The target is large ribosomal subunit protein bL17 from Thermodesulfovibrio yellowstonii.

Target sequence: MRHRVSGRHFGRTANQRKALLRGLLASLIKYERIETTVAKAKAVKELADRLVTFGKKGDLHSRRIALSYLPDRELVKKLFNEIAPRFSDRNGGYVRVIKTGFRIKDSAPKAILEFVDYAKPEKESDKEEKKAN

Starting minibinder sequence: PLSLEEILEDVEGFLKDMLKKYKEDGDINVDVAEFMFEILIDNVSSLEEVEEIKKYALKYIKDNFDLEDEEVKEDIEELKEIINDLEEWFKNQ

Predicted complex (target, then binder):
């Protein structure tokens, strides 16, 4: 008889690191552009590129693996149904790390993590009024 | 539900590809490797499977990470603690 280990808790630091990466991964899929440290952005990029590959395959097996990376059904649904299809003509490199030039001495370097097809959602707000006279 | 065999094949392929990519550019990202080992840990169902992932994970770290790096040392120790706790859980079943 097979027995699953459920409800088990890992060591506190390891759980915190896994939860951090899962949180960043979730935020990337939800908002498609986030800011974090360069080190974390590189880690999340590797995971996110893998997730998009699963979404492009689209089969049940790939979806189950994606859920083990990110146990959030709605975000995995978005990944498979909305995000991955946008990259049908690309093989790899779906997420990029953009190091920001801003520095505060001795602070961890920062980066933007975004899908490579990210389109800036903001237009000029009401200031755009004007070209039409 | 995924078997360990299914998820291990995915994890092995991913970590192999990551190793190839990062050896040319610098250090392998320990956070990613640890994340993948935790995915394996979530999918074990027997003491035999715990032993299998223990051997795989420790060999991967020994072969590919700087064992003198204090962050790597901390991560290895944490992984060993998790594996030991898991071994004890299965032994007490």
């Amino acid at each position: 008889m097979r027995h699953r280990v459920s409800g088990r808790h890992f060591g506190r630091t390891a759980n915190q690191r896994k939860a951090l990466l899962r949180g960043l991964l979730a935020s990337l899929i939800k908002y498609e552009r986030i800011e974090t440290t360069v080190a974390k952005a590189k880690a999340v990029k590797e995971l996110a590129d893998r997730l998009v590959t699963f979404g492009k395959k689209g089969d049940l097996h790939s979806r189950r693996i994606a859920l083990s990376y990110l146990p959030d059904r709605e975000l995995v649904k978005k990944l498979f149904n909305e995000i991955a299809p946008r990259f049908s003509d690309r093989n790899g490199g779906y997420v990029r790390v953009i190091k920001t030039g801003f520095r505060i001495k001795d602070s961890a370097p920062k980066a933007i993590l975004e899908f490579v097809d990210y389109a800036k959602p903001e237009k000029e707000s009401d200031k755009e009024e004007k070209k039409a006279n | 539900p995924l078997s360990l065999e299914e998820i291990l094949e995915d994890v092995e392929g991913f970590l192999k590809d990551m190793l190839k990519k990062y050896k040319e550019d610098g250090d392998i990202n320990v956070d990613v490797a640890e994340f993948m080992f935790e995915i394996l840990i979530d999918n074990v169902s027997s003491l035999e499977e715990v032993e299998e992932i223990k051997k795989y994970a420790l060999k991967y770290i020994k072969d590919n990470f700087d064992l003198e790096d204090e962050e790597v040392k901390e991560d290895i120790e944490e992984l060993k603690e998790i594996i030991n706790d898991l071994e004890e859980w299965f032994k007490n079943q």

All structures and outcomes here are computed predictions, and none has been measured.

## Trial 1

What is the expected effect on binding of the binder swaps F35Q, D75Q and E78A?

Prediction: Much weaker binding. In the starting design, our first baseline, F35 nestles among target K18, L21, R22, L47 and Y69. D75 forms a salt bridge with target R17, and E78 hydrogen-bonds to the target backbone at T13 and A14. The variant cannot be placed reliably. Losing the aromatic anchor is a plausible cause, though no swap is tested alone.

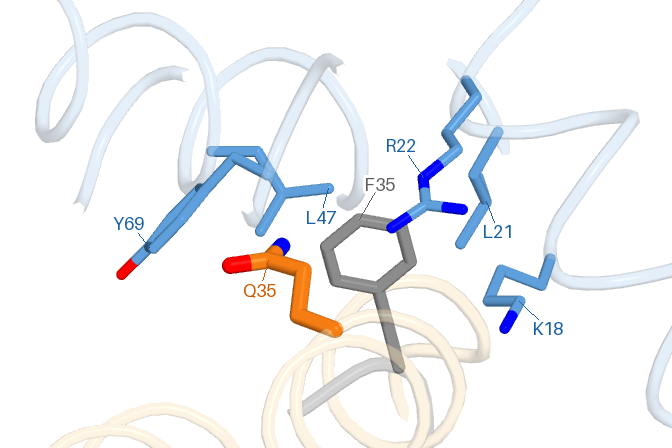
F35Q overlaid on the earlier pose near target K18, L21, R22, L47 and Y69, with the old side chain gray, the new orange and target residues blue. Throughout, dashed lines are the polar contacts of just the one model drawn; the discussion ignores those that don't recur across predictions.

## Trial 2

Are D10E and G13S predicted to reduce affinity?

Prediction: No, they raise it greatly. On binder helix 1, the longer E10 keeps the salt bridge to target R50 and hydrogen bond to target Y69, while S13 adds a hydrogen bond to R50. The binder shifts, and its E6 pairs with target R64. Extra reach and a new hydroxyl may both help. This becomes the baseline.

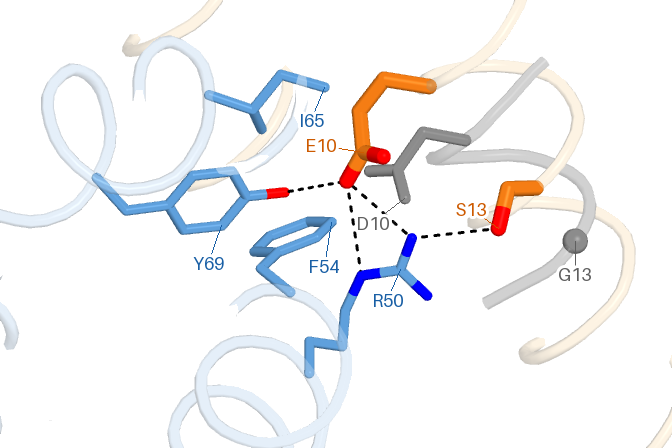
D10E and G13S with target R50, F54, I65 and Y69.

## Trial 3

Do N29D and K54Q enhance modelled affinity over the baseline?

Prediction: No, they diminish it. Binder loop residue 29 still rests against target E46, but now brings a negative charge to it. Repulsion is the likely problem, since binder position 54, on helix 3, makes no lasting contact either way.

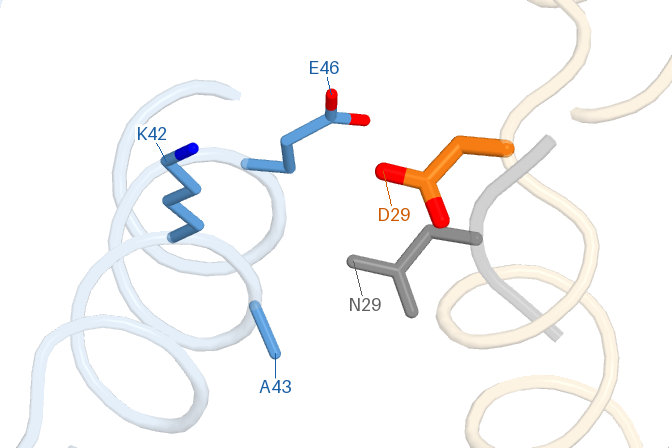
N29D with target K42, A43 and E46.

## Trial 4

Is the L2W, E10F and I39Q variant predicted to bind more strongly?

Prediction: No, far more weakly. In the baseline, L2 lies against target R64 and I65, E10 bonds to target R50 and Y69, and I39 meets target K18, S68 and Y69. No dependable pose emerges, so added bulk, lost charge and poorer nonpolar packing all remain possible causes.

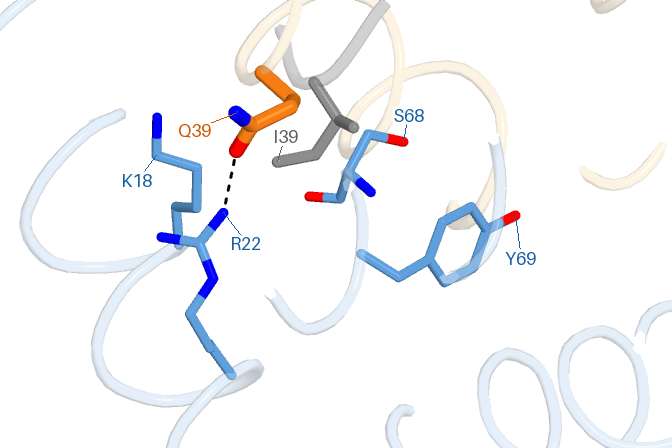
I39Q with target K18, R22, S68 and Y69.

## Trial 5

If you try F35W, E74W and E81D, what do you anticipate for binding?

Prediction: A decline. On binder helix 2, W35 keeps target L21 but trades K18, R22, L47 and Y69 for F10, R17, L20 and A43. The larger ring may fit poorly where phenylalanine sits. Binder positions 74 and 81 only graze the target, before and after.

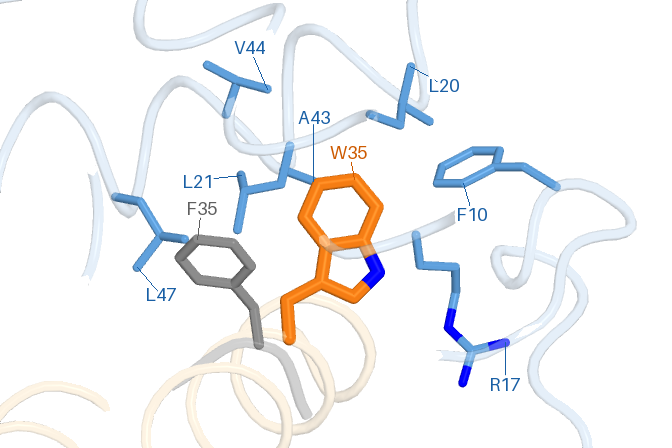
F35W with target F10, R17, L20, L21 and A43.

## Trial 6

Would the I39V, E81D and N84E variant be preferred over the baseline?

Prediction: Yes, it should bind better. The smaller V39 retains target K18, S68 and Y69, and nearby binder M36 now reaches Y69 too. D81 and E84, on helix 4, have no persistent target partner. Trimming position 39 may help helix 2 settle, though its contribution is not isolated. All three swaps carry forward.

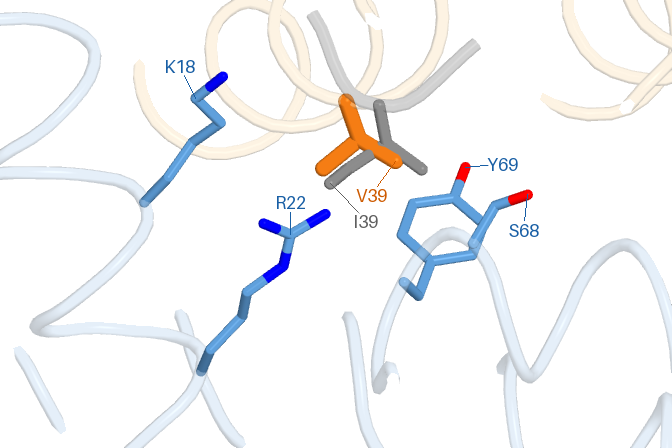
I39V with target K18, R22, S68 and Y69.

## Trial 7

How are E10D and S13G expected to affect binding?

Prediction: They weaken it sharply. D10 still bonds to target R50 and Y69, but G13 loses the hydrogen bond to R50. The pose moves, breaking salt bridges from binder E6 to target R64 and binder D17 to target R50. This reversal of trial 2 supports E10 and S13 as a pair.

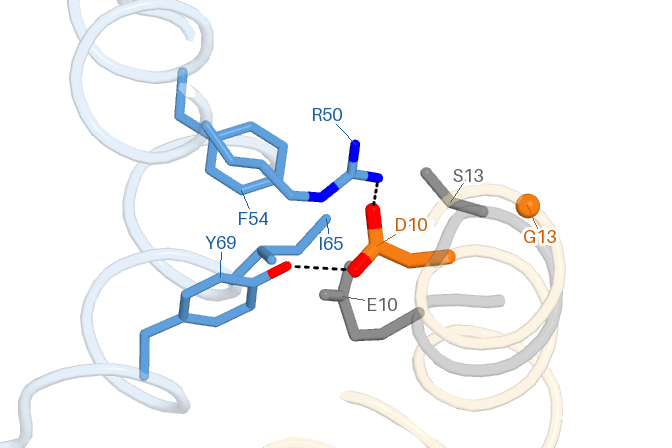
E10D and S13G with target R50, F54, I65 and Y69.

## Trial 8

Do E10D and D17L reduce computed affinity?

Prediction: Yes, severely. Both original acids pair with target R50 from helix 1, and the variant finds no trustworthy placement. Shortening one acid and removing the other probably undermines the grip on that arginine.

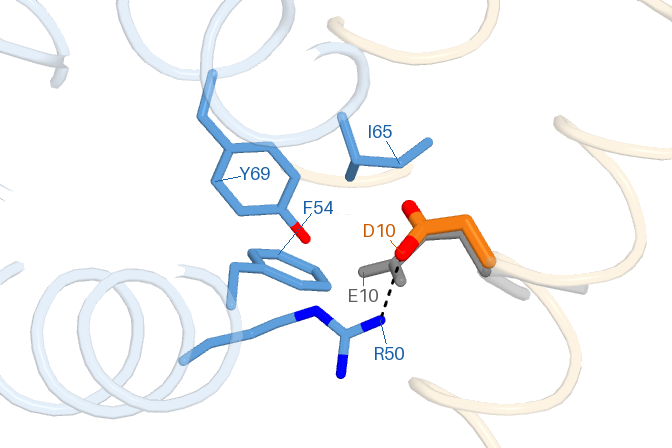
E10D with target R50, F54, I65 and Y69.

## Trial 9

Does the E10D, K21S and V39L variant show enhanced predicted affinity?

Prediction: No, greatly diminished. As the binder shifts, D10 keeps target R50 but loses I65 and Y69, and L39 loses target S68. Binder F35 also leaves Y69, while S21 gives up only a faint touch on target E46. The shorter acid and differently branched leucine may both disturb packing around Y69.

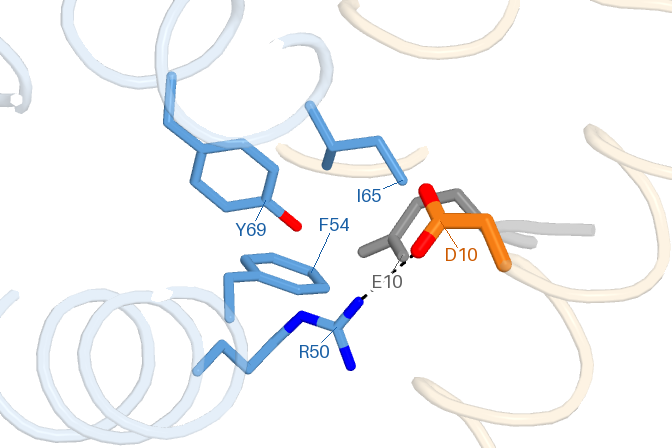
E10D beside target R50, F54, I65 and Y69.

## Trial 10

Are L2M, E34D and V39L predicted to strengthen binding?

Prediction: No, it appears much weaker. M2 lets go of target R64, I65 and S68. D34 keeps its salt bridge to target R17 without the packing, and L39 loses target K18. The pose shifts, parting binder E10 from target Y69. Even swaps that preserve chemical character can apparently spoil the fit.

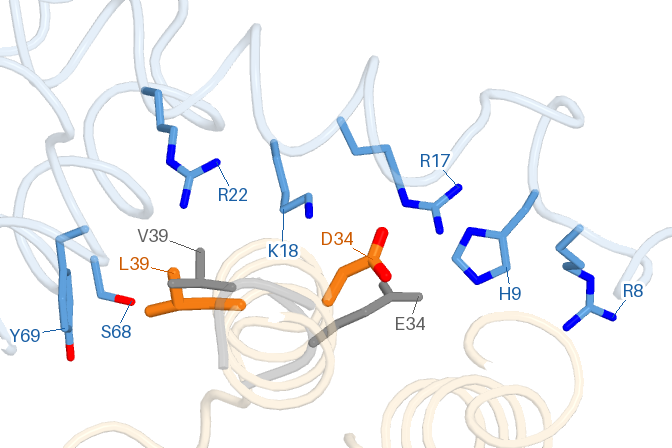
V39L and E34D with target R17, K18, S68 and Y69.

## Trial 11

What binding outcome would you anticipate from M36A and E38G?

Prediction: An improvement. On helix 2, A36 still touches target Y69. G38 gives up a salt bridge to target R17 and side-chain packing, but its backbone hydrogen-bonds to target K18. Binder E34 and I82 gain packing against target R8. Smaller side chains may allow a closer approach. Both swaps join the baseline.

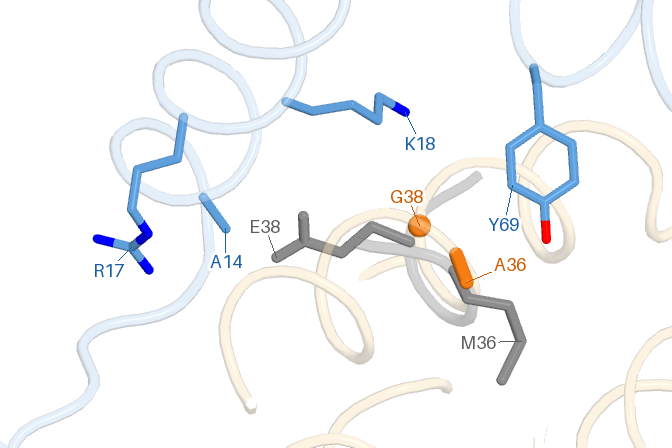
E38G and M36A with target A14, R17, K18 and Y69.

## Trial 12

Would D17W, V39L and D85W be preferred for engaging the target?

Prediction: No, the baseline should bind far better. W17 exchanges a salt bridge with target R50 for contact with E46. W85 stays on target F10 but loses its salt bridge to R4, and L39 trades target S68 for R22. The new packing seems a poor substitute for charge pairing, though leucine may share the blame.

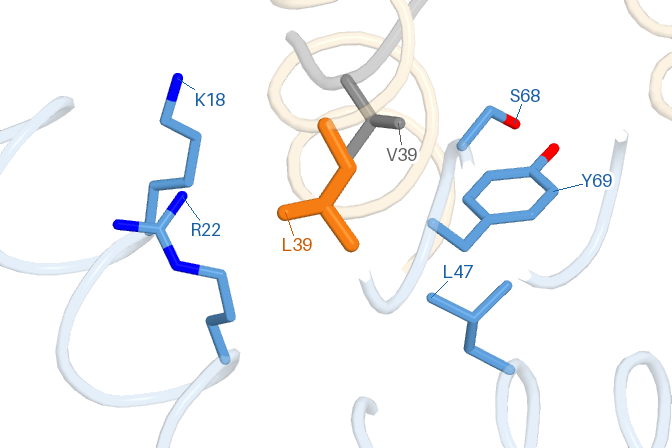
V39L with target K18, R22, L47, S68 and Y69.

## Trial 13

What effect on binding is expected from D31N and D85H?

Prediction: Essentially none. N31 replaces a salt bridge to target R8 with a hydrogen bond. H85 loses the salt bridge to target R4 but stays against F10. New contacts from binder N92 to target F10 and G11 may compensate. Neither swap is kept.

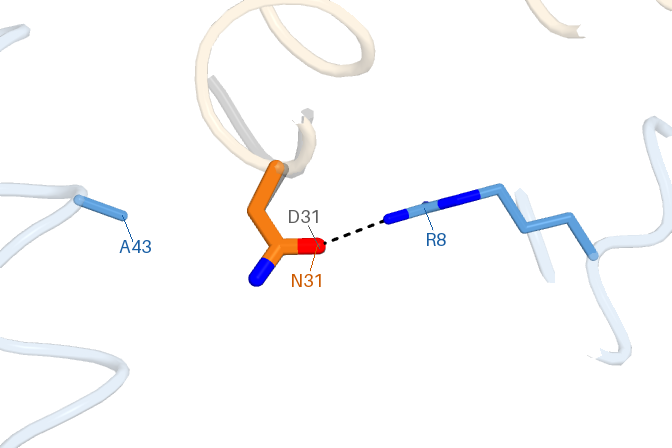
D31N with target R8 and A43.

## Trial 14

Are P1Y, V30Q and A36F expected to lower affinity?

Prediction: Yes, they lower it. At the binder's tip, Y1 loses a backbone hydrogen bond to target R64. F36 only brushes target Y69, suggesting that a ring fits less well than alanine. Q30 loses a marginal contact with target R8, and binder D31 loses its salt bridge there.

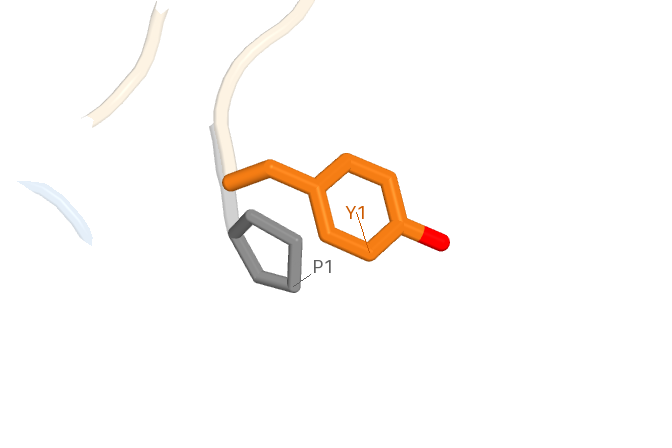
P1Y, with no target residue near enough to draw.

## Trial 15

Do S13Y, K21H and I82W enhance computed affinity?

Prediction: No, they diminish it greatly. Y13 leans on target R50 without serine's hydrogen bond, and binder D17 loses its salt bridge there. H21 hardly reaches target E46, while W82 keeps target F10 but loses R8. The bulkier rings may disrupt contacts around both arginines.

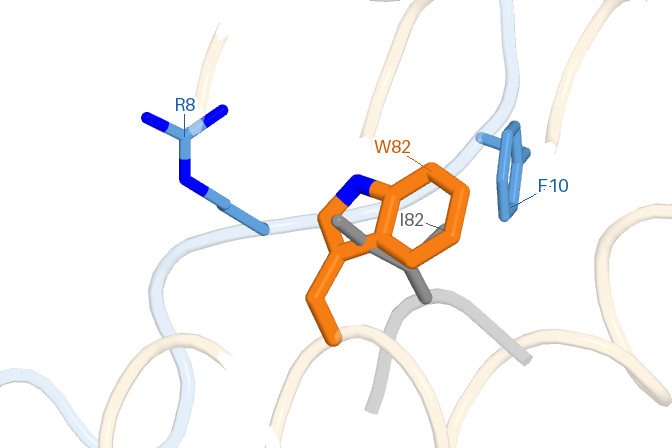
I82W with target R8 and F10.

## Trial 16

Is the F14K and I82K variant predicted to bind more tightly?

Prediction: No, far more weakly. In the baseline, F14 rests on target R50, and I82 on target R8 and F10. The variant has no reliable pose. Lysines here probably sacrifice nonpolar packing while repelling the arginines.

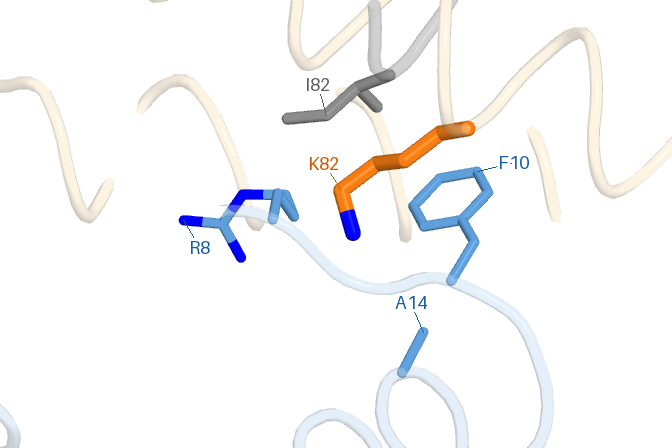
I82K overlaid on the earlier pose near target R8, F10 and A14.

## What this target wants

The best design comes from trial 11 and is predicted to bind far better than the start. It carries D10E, G13S, M36A, E38G, I39V, E81D and N84E.

Final sequence: PLSLEEILEEVESFLKDMLKKYKEDGDINVDVAEFAFGVLIDNVSSLEEVEEIKKYALKYIKDNFDLEDEEVKEDIEELKDIIEDLEEWFKNQ

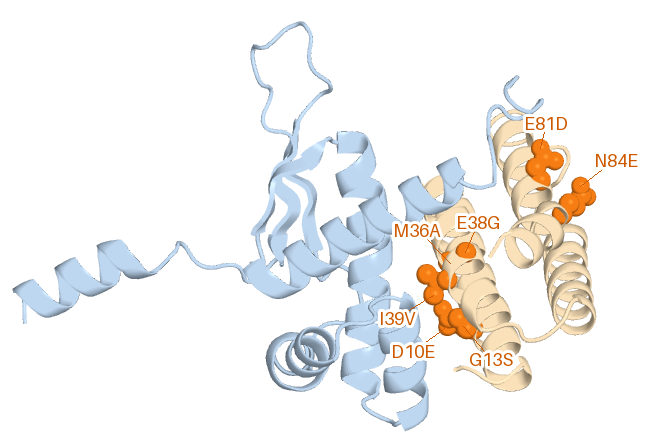
The final complex, with the target pale blue, the binder pale orange and side chains that differ from the start as orange spheres.

The predictions favor acids facing this arginine-rich surface, arranged around closely fitted nonpolar contacts. Because swaps come in groups, preferences at single positions are inferences.

On binder helix 1, they favor E10, S13 and D17 as polar partners for target R50, with F14 packed alongside. Binder L2 and E6 hold target R64. On helix 2, they favor phenylalanine at 35 against target L21, L47 and Y69, surrounded by the small A36, G38 and V39. Binder E34 and D42 supply acids for target R8, R17, K18 and R22. On helix 4, nonpolar I82 and W89 cover target F10. The charges at binder positions 31 and 85 appear replaceable.

The predictions disfavor variants that shorten binder E10, enlarge positions 13 or 36, replace F35 with glutamine or tryptophan, remove the acid at 17, or put leucine or glutamine at 39. They also argue against placing an acid beside target E46 or lysines beside the target's arginines.